The starting design is an 85-residue minibinder that lays its first strand alongside a strand of its target, an acyl-CoA thioester hydrolase from Desulfovibrionales. A binder helix and loop rest against the neighboring surface.

Target: MPKLSENFPQPEVWHKHKVFYGETDAMGVVYYANYLKWFEIARNTYISQQGLTYSEIEAKGVFLPVREAHCRYYKPAHFDEIIYIRAAISEWKRASFKFIYEITNYEKSIVLALGYTVHPCVDKKGKPIAVPSWLKQACTIT

Starting design: MTRPDSILAHEPGPEVTIIFDPEPEEDGVSIDVTVYVGGFVVTASNDDLGDRRRFESNEEYNAALLRLAEVALDLAEDRIRAARS

Here is the predicted structure of the unmutated complex.
């Protein structure tokens, strides 16, 4: 049984989410795909907490697609349950960075899932570019 | 369609890794998705879905990736169920 990380990277966010029936994949949507959606929402919350929007980043010619996603599922989330998605950037490379995630119950006492996503920085044509210093600085505690 | 006993309900739950391989083309972006789960490797492509196009935002791109991942994960779940029967 995994435990919540005691040394989770900073800054971090905790996004509160209430699980809907549609997210339990009864309509032919694969359950894992809903976890990708939760990760995306947590990334949006994270970026907003740093004072940015994805639209602003894209207006500067920087695009941050998902190259890799990983999820390990330990316990189910149920309809109407309140969960938290904990997210932070764990690693910076020259032209990419990595988010990590922990999904918990309401009390933040049980890990339901762990995951990560890897994001190359690319231009509008999809060519790799270096992570801009202003983006990295915005996501670093001063 | 995903069965009620999807692989996410198993304990310990499976690890799932998904790799997205975009390739710019003349008429849009071709994306191959590869899913690794339960010792299986499954692929899908937006070319196979007839959905090649240009993307103007991360939101559009991520929506396309999600759709491809759903297709590939459904195929992977079918393979896992077949192997268990």
């Amino acid at each position: 049984m995994p435990k919540l990380s005691e040394n989770f990277p900073q800054p971090e966010v905790w996004h509160k989410h209430k699980v809907f029936y549609g997210e339990t994949d009864a309509m032919g949507v694969v359950y894992y795909a809903n976890y990708l959606k939760w990760f995306e929402i947590a990334r949006n919350t994270y970026i907003s907490q740093q004072g940015l929007t994805y639209s602003e980043i894209e207006a500067k010619g920087v695009f941050l697609p998902v190259r890799e996603a990983h999820c390990r599922y330990y316990k189910p989330a149920h309809f109407d349950e309140i969960i938290y998605i904990r997210a932070a950037i764990s690693e910076w490379k020259r032209a990419s960075f990595k988010f990590i995630y922990e999904i918990t119950n309401y009390e933040k006492s049980i890990v339901l899932a762990l995951g990560y996503t890897v994001h190359p920085c690319v231009d509008k044509k999809g060519k790799p570019i270096a992570v801009p210093s202003w983006l990295k600085q915005a996501c670093t505690i001063t | 369609m995903t069965r009620p006993d999807s692989i996410l309900a198993h304990e310990p739950g499976p690890e799932v890794t998904i790799i997205f391989d975009p390739e710019p083309e003349e008429d849009g972006v071709s994306i191959d998705v590869t899913v690794y789960v339960g010792g299986f490797v499954v692929t899908a492509s937006n070319d196979d879905l007839g959905d090649r196009r240009r993307f103007e935002s991360n939101e559009e791109y991520n929506a396309a990736l999600l759709r491809l991942a759903e297709v590939a994960l459904d195929l992977a779940e079918d393979r896992i169920r077949a192997a268990r029967s």

Backbone hydrogen bonds join binder G13, V16, I18 and F20 to target Y73, C71, A69 and R67. Binder L8 sits among target tyrosines, while L66 and L73 on the binder helix lean on target L36 and Y32. All structures and outcomes here are computed predictions, untested by experiment. Each step edits the running best binder, which is replaced only when a variant is favored.

What does L to I at position 8 do?

Prediction: The calculation is indifferent, so the starting design stays. Leucine touches target Y31, Y32, Y35 and Y73, while isoleucine keeps only Y32. New contacts from the binder loop to target Y31 and D25 may offset the loss.

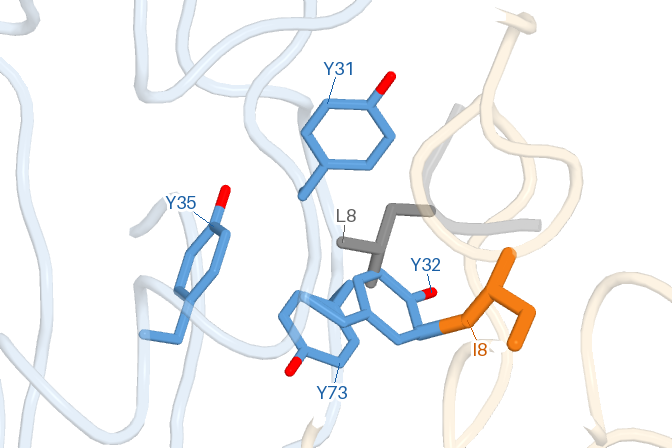
L to I at position 8, with the old side chain in gray, the new in orange, and target Y31, Y32, Y35 and Y73 in blue. Each close-up shows one of several predicted models, with close polar atoms joined by dashes; some don't hold up in repeat predictions, and the text doesn't count them.

How about N to Q at position 58?

Prediction: This edit is favored by the calculation and joins the running best. On the binder helix, glutamine still touches target E58 but gives up asparagine's hydrogen bonds to it. That hardly explains a gain, which may arise elsewhere: binder S6 now meets target Y31, and binder I18 meets target L36.

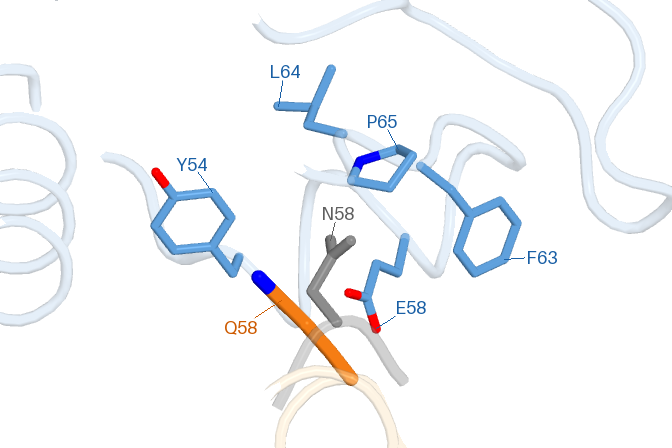
N to Q at position 58, near target Y54, E58 and P65.

What comes of H to R at position 10, E to I at 11 and D to E at 78?

Prediction: The step is neutral and is not kept. In the loop, arginine turns a hydrogen bond with target D25 into a salt bridge but loses target M27, plausibly an even trade. Neither of the other new side chains makes lasting contact with the target.

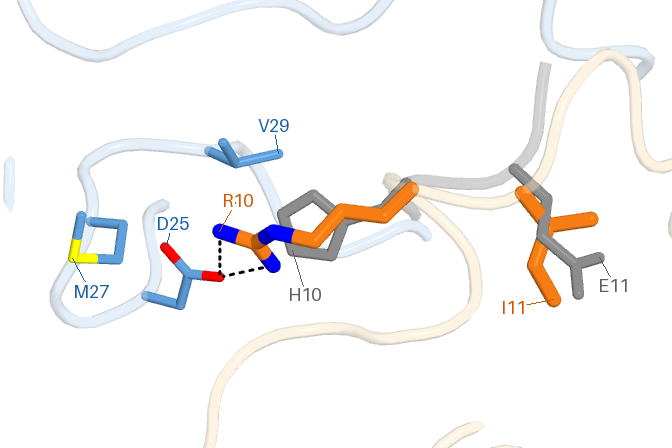
H to R at position 10 and E to I at 11, with target D25, M27 and V29.

What about E to Y at position 15, F to Y at 20 and Y to F at 61?

Prediction: The calculation strongly disfavors the set, and the binder can no longer be placed reliably. Binder E15 had rested on target H70 and R72, and binder F20 on target V66, R67 and E68. An added hydroxyl may fit poorly at position 20, though no edit is isolated here.

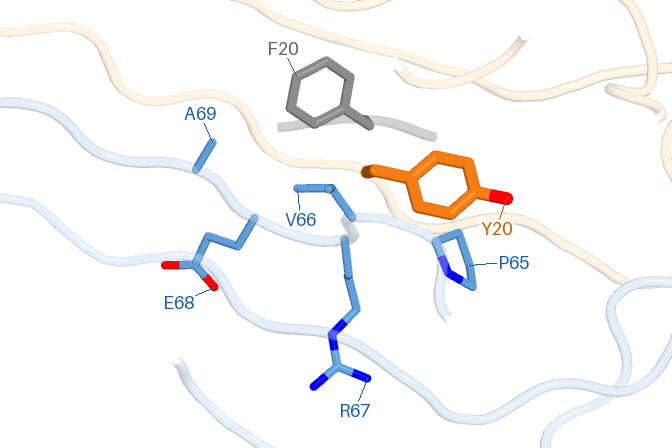
F to Y at position 20, beside target V66, R67 and E68.

How does P to V at position 14 fare?

Prediction: It is neither favored nor disfavored, and proline stays. Valine preserves the strand's backbone hydrogen bond with target Y73 while losing the packing against it, suggesting some tolerance at this position.

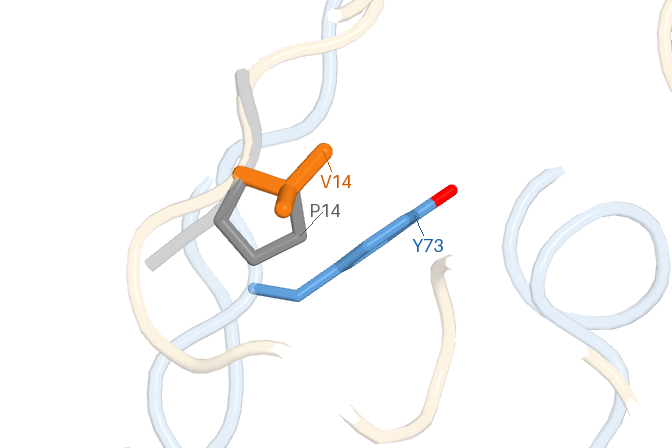
P to V at position 14, next to target Y73.

And P to V at position 14 with E to Q at 15, V to A at 16 and F to Y at 20?

Prediction: Together they are strongly disfavored, with no dependable placement on the target. All lie in the strand that pairs with target R67 through Y73. The edit at 14 is neutral alone, so suspicion falls on the others, including the recurring tyrosine at 20.

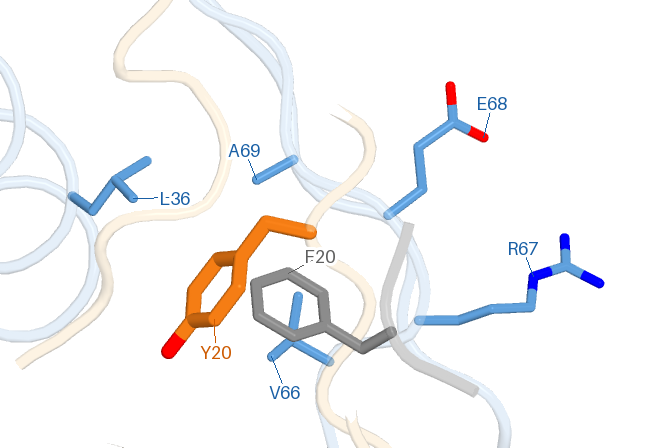
F to Y at position 20, overlaid on the earlier pose, with target L36, V66 and R67.

What follows from D to L at position 5, T to Y at 17 and Q to A at 58?

Prediction: The calculation favors this step, and all three edits carry forward. Binder D5 had been close to the like charge of target D25. Leucine removes that repulsion and settles against target A26 and M27, a plausible but unisolated source of the gain. Binder Y17 lies against target H70 without threonine's hydrogen bond, and binder A58 only grazes target E58.

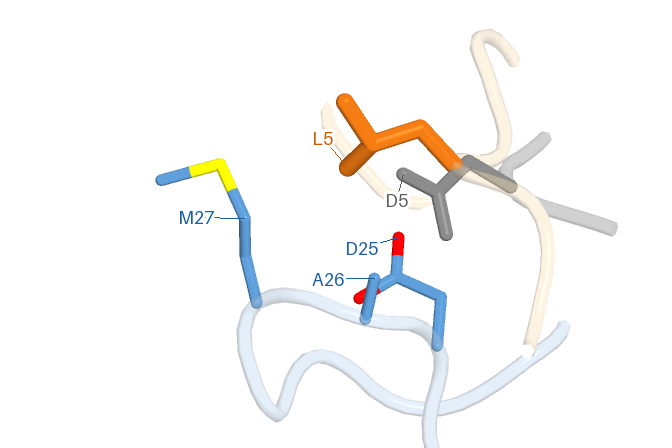
D to L at position 5, with target D25, A26 and M27.

What happens with Y to H at position 17, I to K at 18, F to A at 20 and L to T at 66?

Prediction: The variant is strongly disfavored, and its position on the target becomes uncertain. Binder I18 and L66 had both covered target L36, while binder F20 lay along the target strand. Adding a charge to this greasy patch while shrinking its other side chains probably undoes the packing.

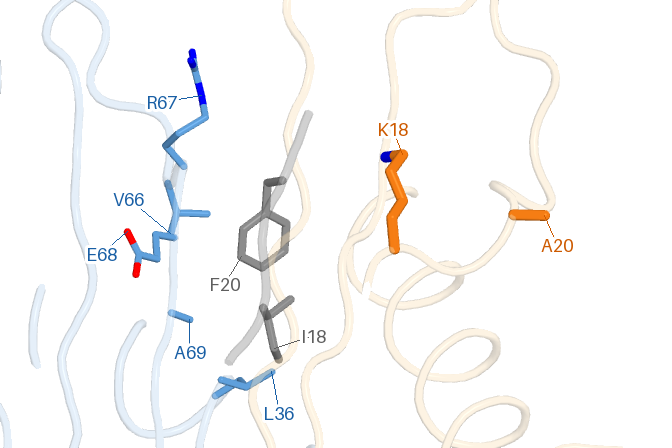
F to A at position 20 and I to K at 18, overlaid on the earlier pose, with target L36, V66 and A69.

How do R to A at position 3, E to Y at 15, Y to K at 17 and A to R at 58 fare?

Prediction: They are disfavored by the calculation. Alanine cannot replace the hydrogen bonds from binder R3 to target Y21, T24 and D25, and tyrosine at 15 forfeits a salt bridge with target R72. A new salt bridge from binder R58 to target E58 apparently fails to compensate.

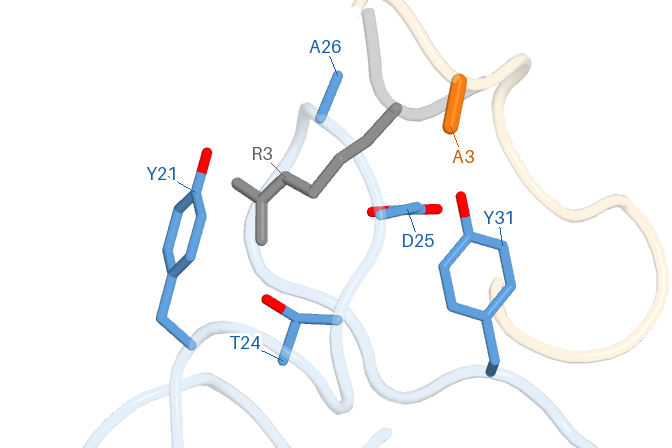
R to A at position 3, with target Y21, T24 and D25.

What about R to I at position 3, V to A at 16 and L to E at 73?

Prediction: This step is strongly disfavored, leaving no trustworthy pose. Binder V16 and L73 had both pressed on target Y32. A smaller side chain and a charged one likely suit that ring poorly, and isoleucine at 3 lacks arginine's hydrogen-bonding group.

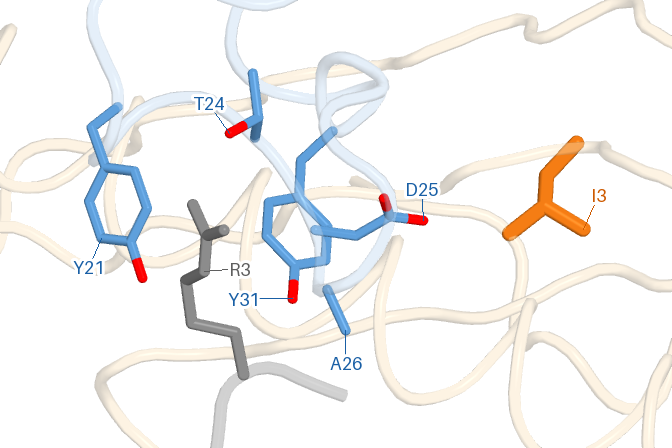
R to I at position 3, overlaid on the earlier pose, with target Y21, T24 and D25.

What do A to S at position 9, V to I at 16, L to V at 66 and E to R at 70 bring?

Prediction: The calculation disfavors them. Isoleucine at 16 keeps valine's contacts, so the cost may lie in the helix, where binder V66 falls short of target L36 and binder R70 loses the salt bridge to target K37. Serine at 9 also loosens the loop's contact with target V29.

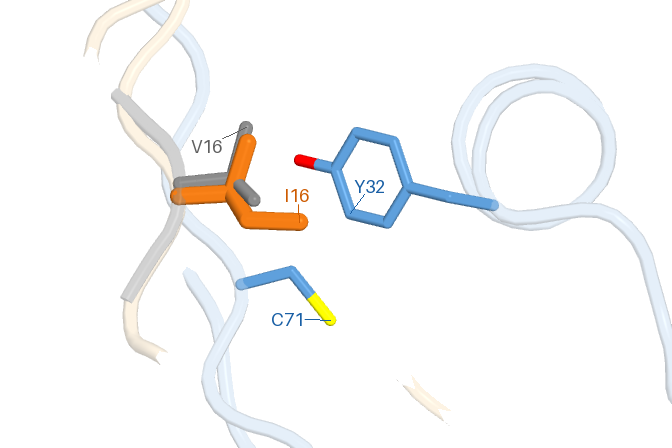
V to I at position 16, with target Y32 and C71.

And E to V at position 15, with L to V at both 65 and 66?

Prediction: The combination is strongly disfavored. Valine at 15 still touches target H70 and R72 but offers no hydrogen bond or salt bridge. Position 66 again loses target L36, while 65 stays marginal. Both the polar and the hydrophobic losses may count.

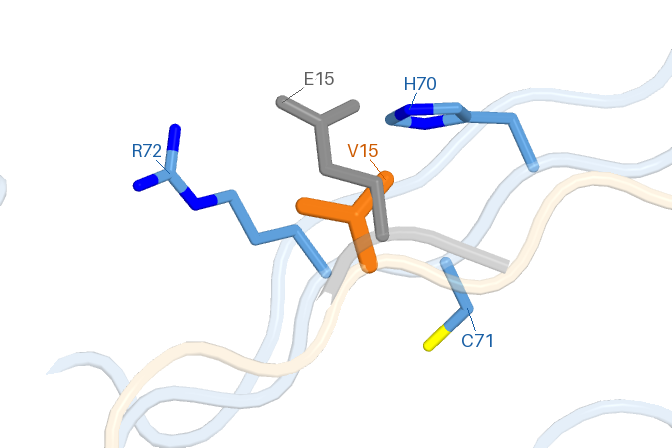
E to V at position 15, with target H70, C71 and R72.

What does H to R at position 10 do by itself?

Prediction: The edit is disfavored. Arginine gains a salt bridge with target D25 but gives up target M27 and a backbone hydrogen bond to target Y73. Binder R3 also lets go of target Y21, so the charge pair seems to come at the expense of this loop's fit.

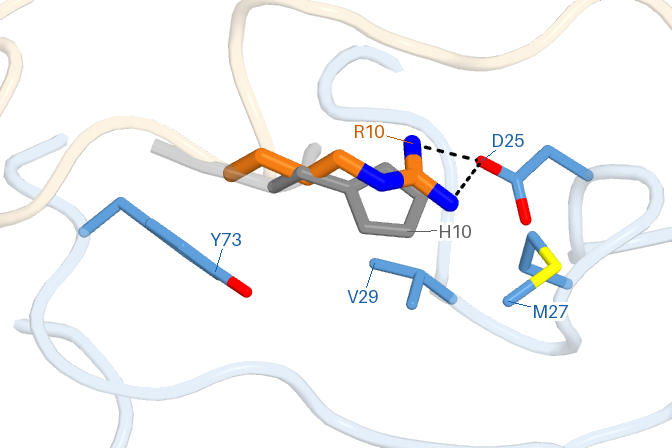
H to R at position 10, with target D25, M27, V29 and Y73.

How about Y to F at position 17, I to Y at 18 and F to W at 20?

Prediction: The calculation strongly disfavors this trio. Position 17 keeps target H70 and the backbone pairing survives, but binder Y18 leaves target L36, and binder W20 trades target V66 and E68 for P65. The larger rings may not fit where their predecessors did.

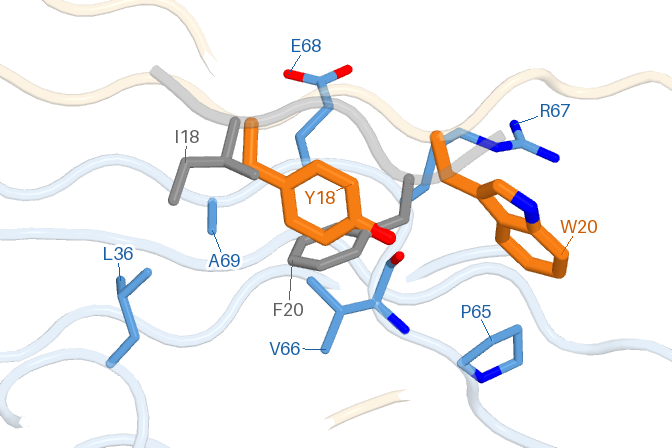
F to W at position 20 and I to Y at 18, with target L36, P65, R67 and A69.

What comes of A to I at position 58?

Prediction: Isoleucine is disfavored. It makes fuller contact with target E58, yet binder P12 loses target Y74 and binder E15 loses its hydrogen bond to target H70. A bulky nonpolar group may be a poor neighbor for glutamate, though the contacts do not settle the cause.

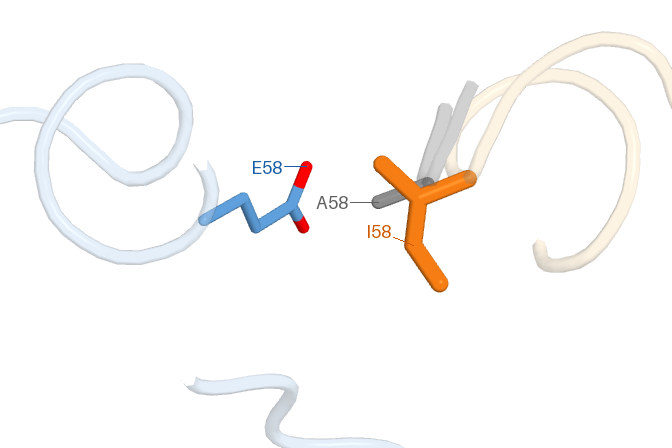
A to I at position 58, beside target E58.

How does F to L at position 20 fare?

Prediction: This single edit is strongly disfavored. Leucine still touches target V66, R67 and E68, although a backbone hydrogen bond to R67 goes, as does binder R3's hold on target Y21. The local change looks small for such a cost, suggesting that phenylalanine's broad, flat ring matters beyond being hydrophobic.

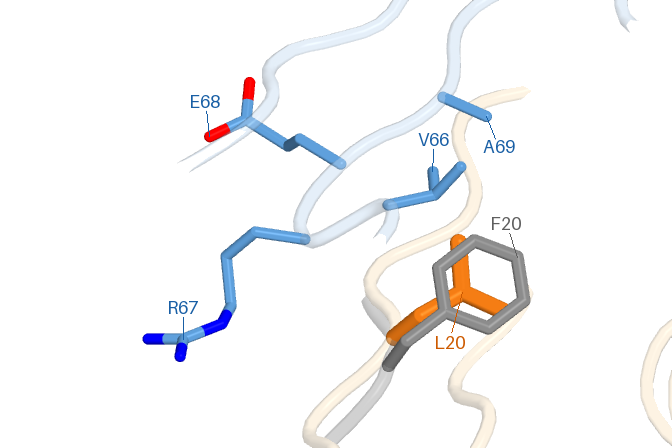
F to L at position 20, with target V66, R67, E68 and A69.

What happens with A to P at position 9, H to R at 10, P to V at 14 and Y to T at 17?

Prediction: The set is favored by the calculation and becomes the running best. Binder P9 nestles among target Y32, Y35 and Y73, and binder R10 forms a salt bridge with target D25. Binder V14 pairs its backbone with target Y73, and binder T17 regains its hydrogen bond to target H70. Proline packs well on aromatic rings and may reshape the loop to accommodate the arginine that was disfavored alone, but the credit cannot be divided.

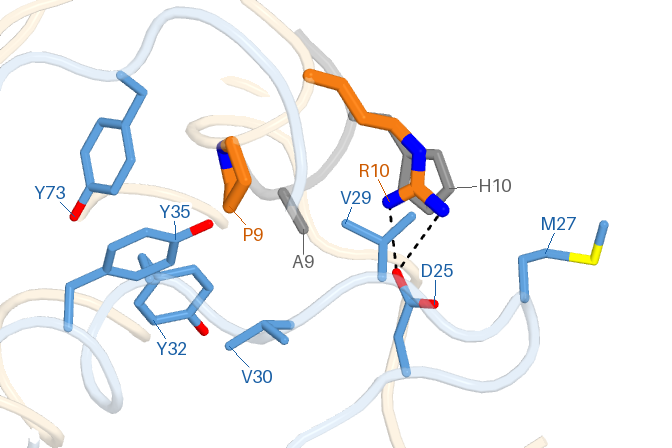
A to P at position 9 and H to R at 10, with target D25, Y32, Y35 and Y73.

What about L to K at position 5, P to I at 12 and I to F at 18?

Prediction: These edits are strongly disfavored. Lysine keeps target M27 but loses D25 and A26, forming no salt bridge despite its charge. Position 12 stays peripheral. Phenylalanine at 18 touches target L36 and A69, though its bulk may strain the fit.

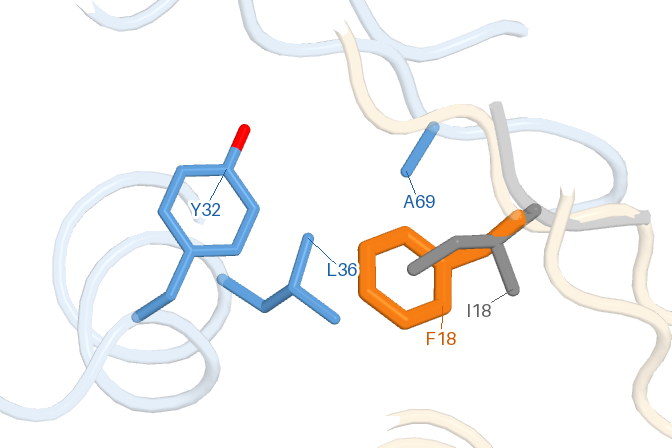
I to F at position 18, with target Y32, L36 and A69.

What follows from R to T at position 3, E to R at 11 and E to A at 77?

Prediction: The calculation strongly disfavors the step. Binder R3 had rested on target Y31 and binder E77 on target Y32, and their shorter replacements hold neither. Position 11 changes little, but binder L5 slips off target A26 and M27, hinting at a loosened loop.

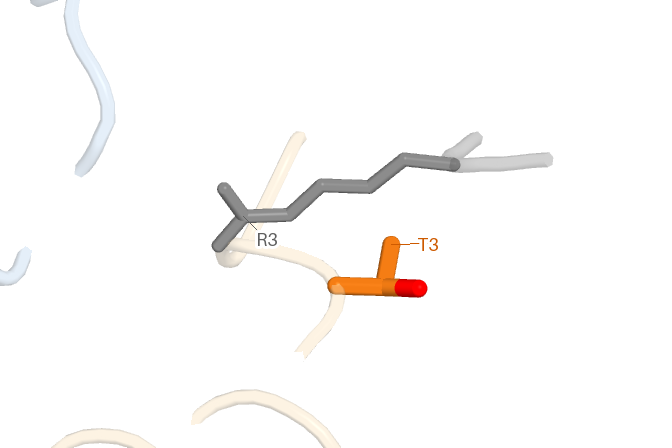
R to T at position 3, with the old binder overlaid on the new pose and no target residue near enough to draw.

The overall best is the design from step 17, which the calculation strongly favors over the start. Its net edits are D to L at position 5, A to P at 9, H to R at 10, P to V at 14 and N to A at 58.

Final design: MTRPLSILPREPGVEVTIIFDPEPEEDGVSIDVTVYVGGFVVTASNDDLGDRRRFESAEEYNAALLRLAEVALDLAEDRIRAARS

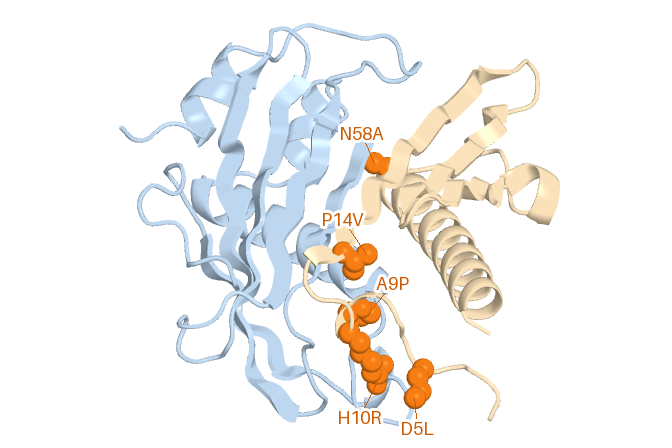
The final complex, with the target in pale blue, the binder in pale orange and side chains that differ from the start as orange spheres.

Against this target, the predictions favor a binder strand at positions 13 to 20 paired with target R67 through Y73. The clearest preference is phenylalanine at 20, where every variant with a replacement is strongly disfavored. Combined edits also point, less firmly, to glutamate at 15 for target H70 and R72, valine at 16, isoleucine at 18 and leucine at 66 near target L36, and leucine at 73 against target Y32.

In the binder loop, the predictions favor arginine at 3, leucine at 5 against target A26 and M27, and proline at 9 among the target's tyrosines. Arginine at 10 is favored only in company with other edits. They argue against charge or large rings at 18, isoleucine at 58, shorter side chains at 3, 66 and 77, and assuming that a new salt bridge will repay lost packing.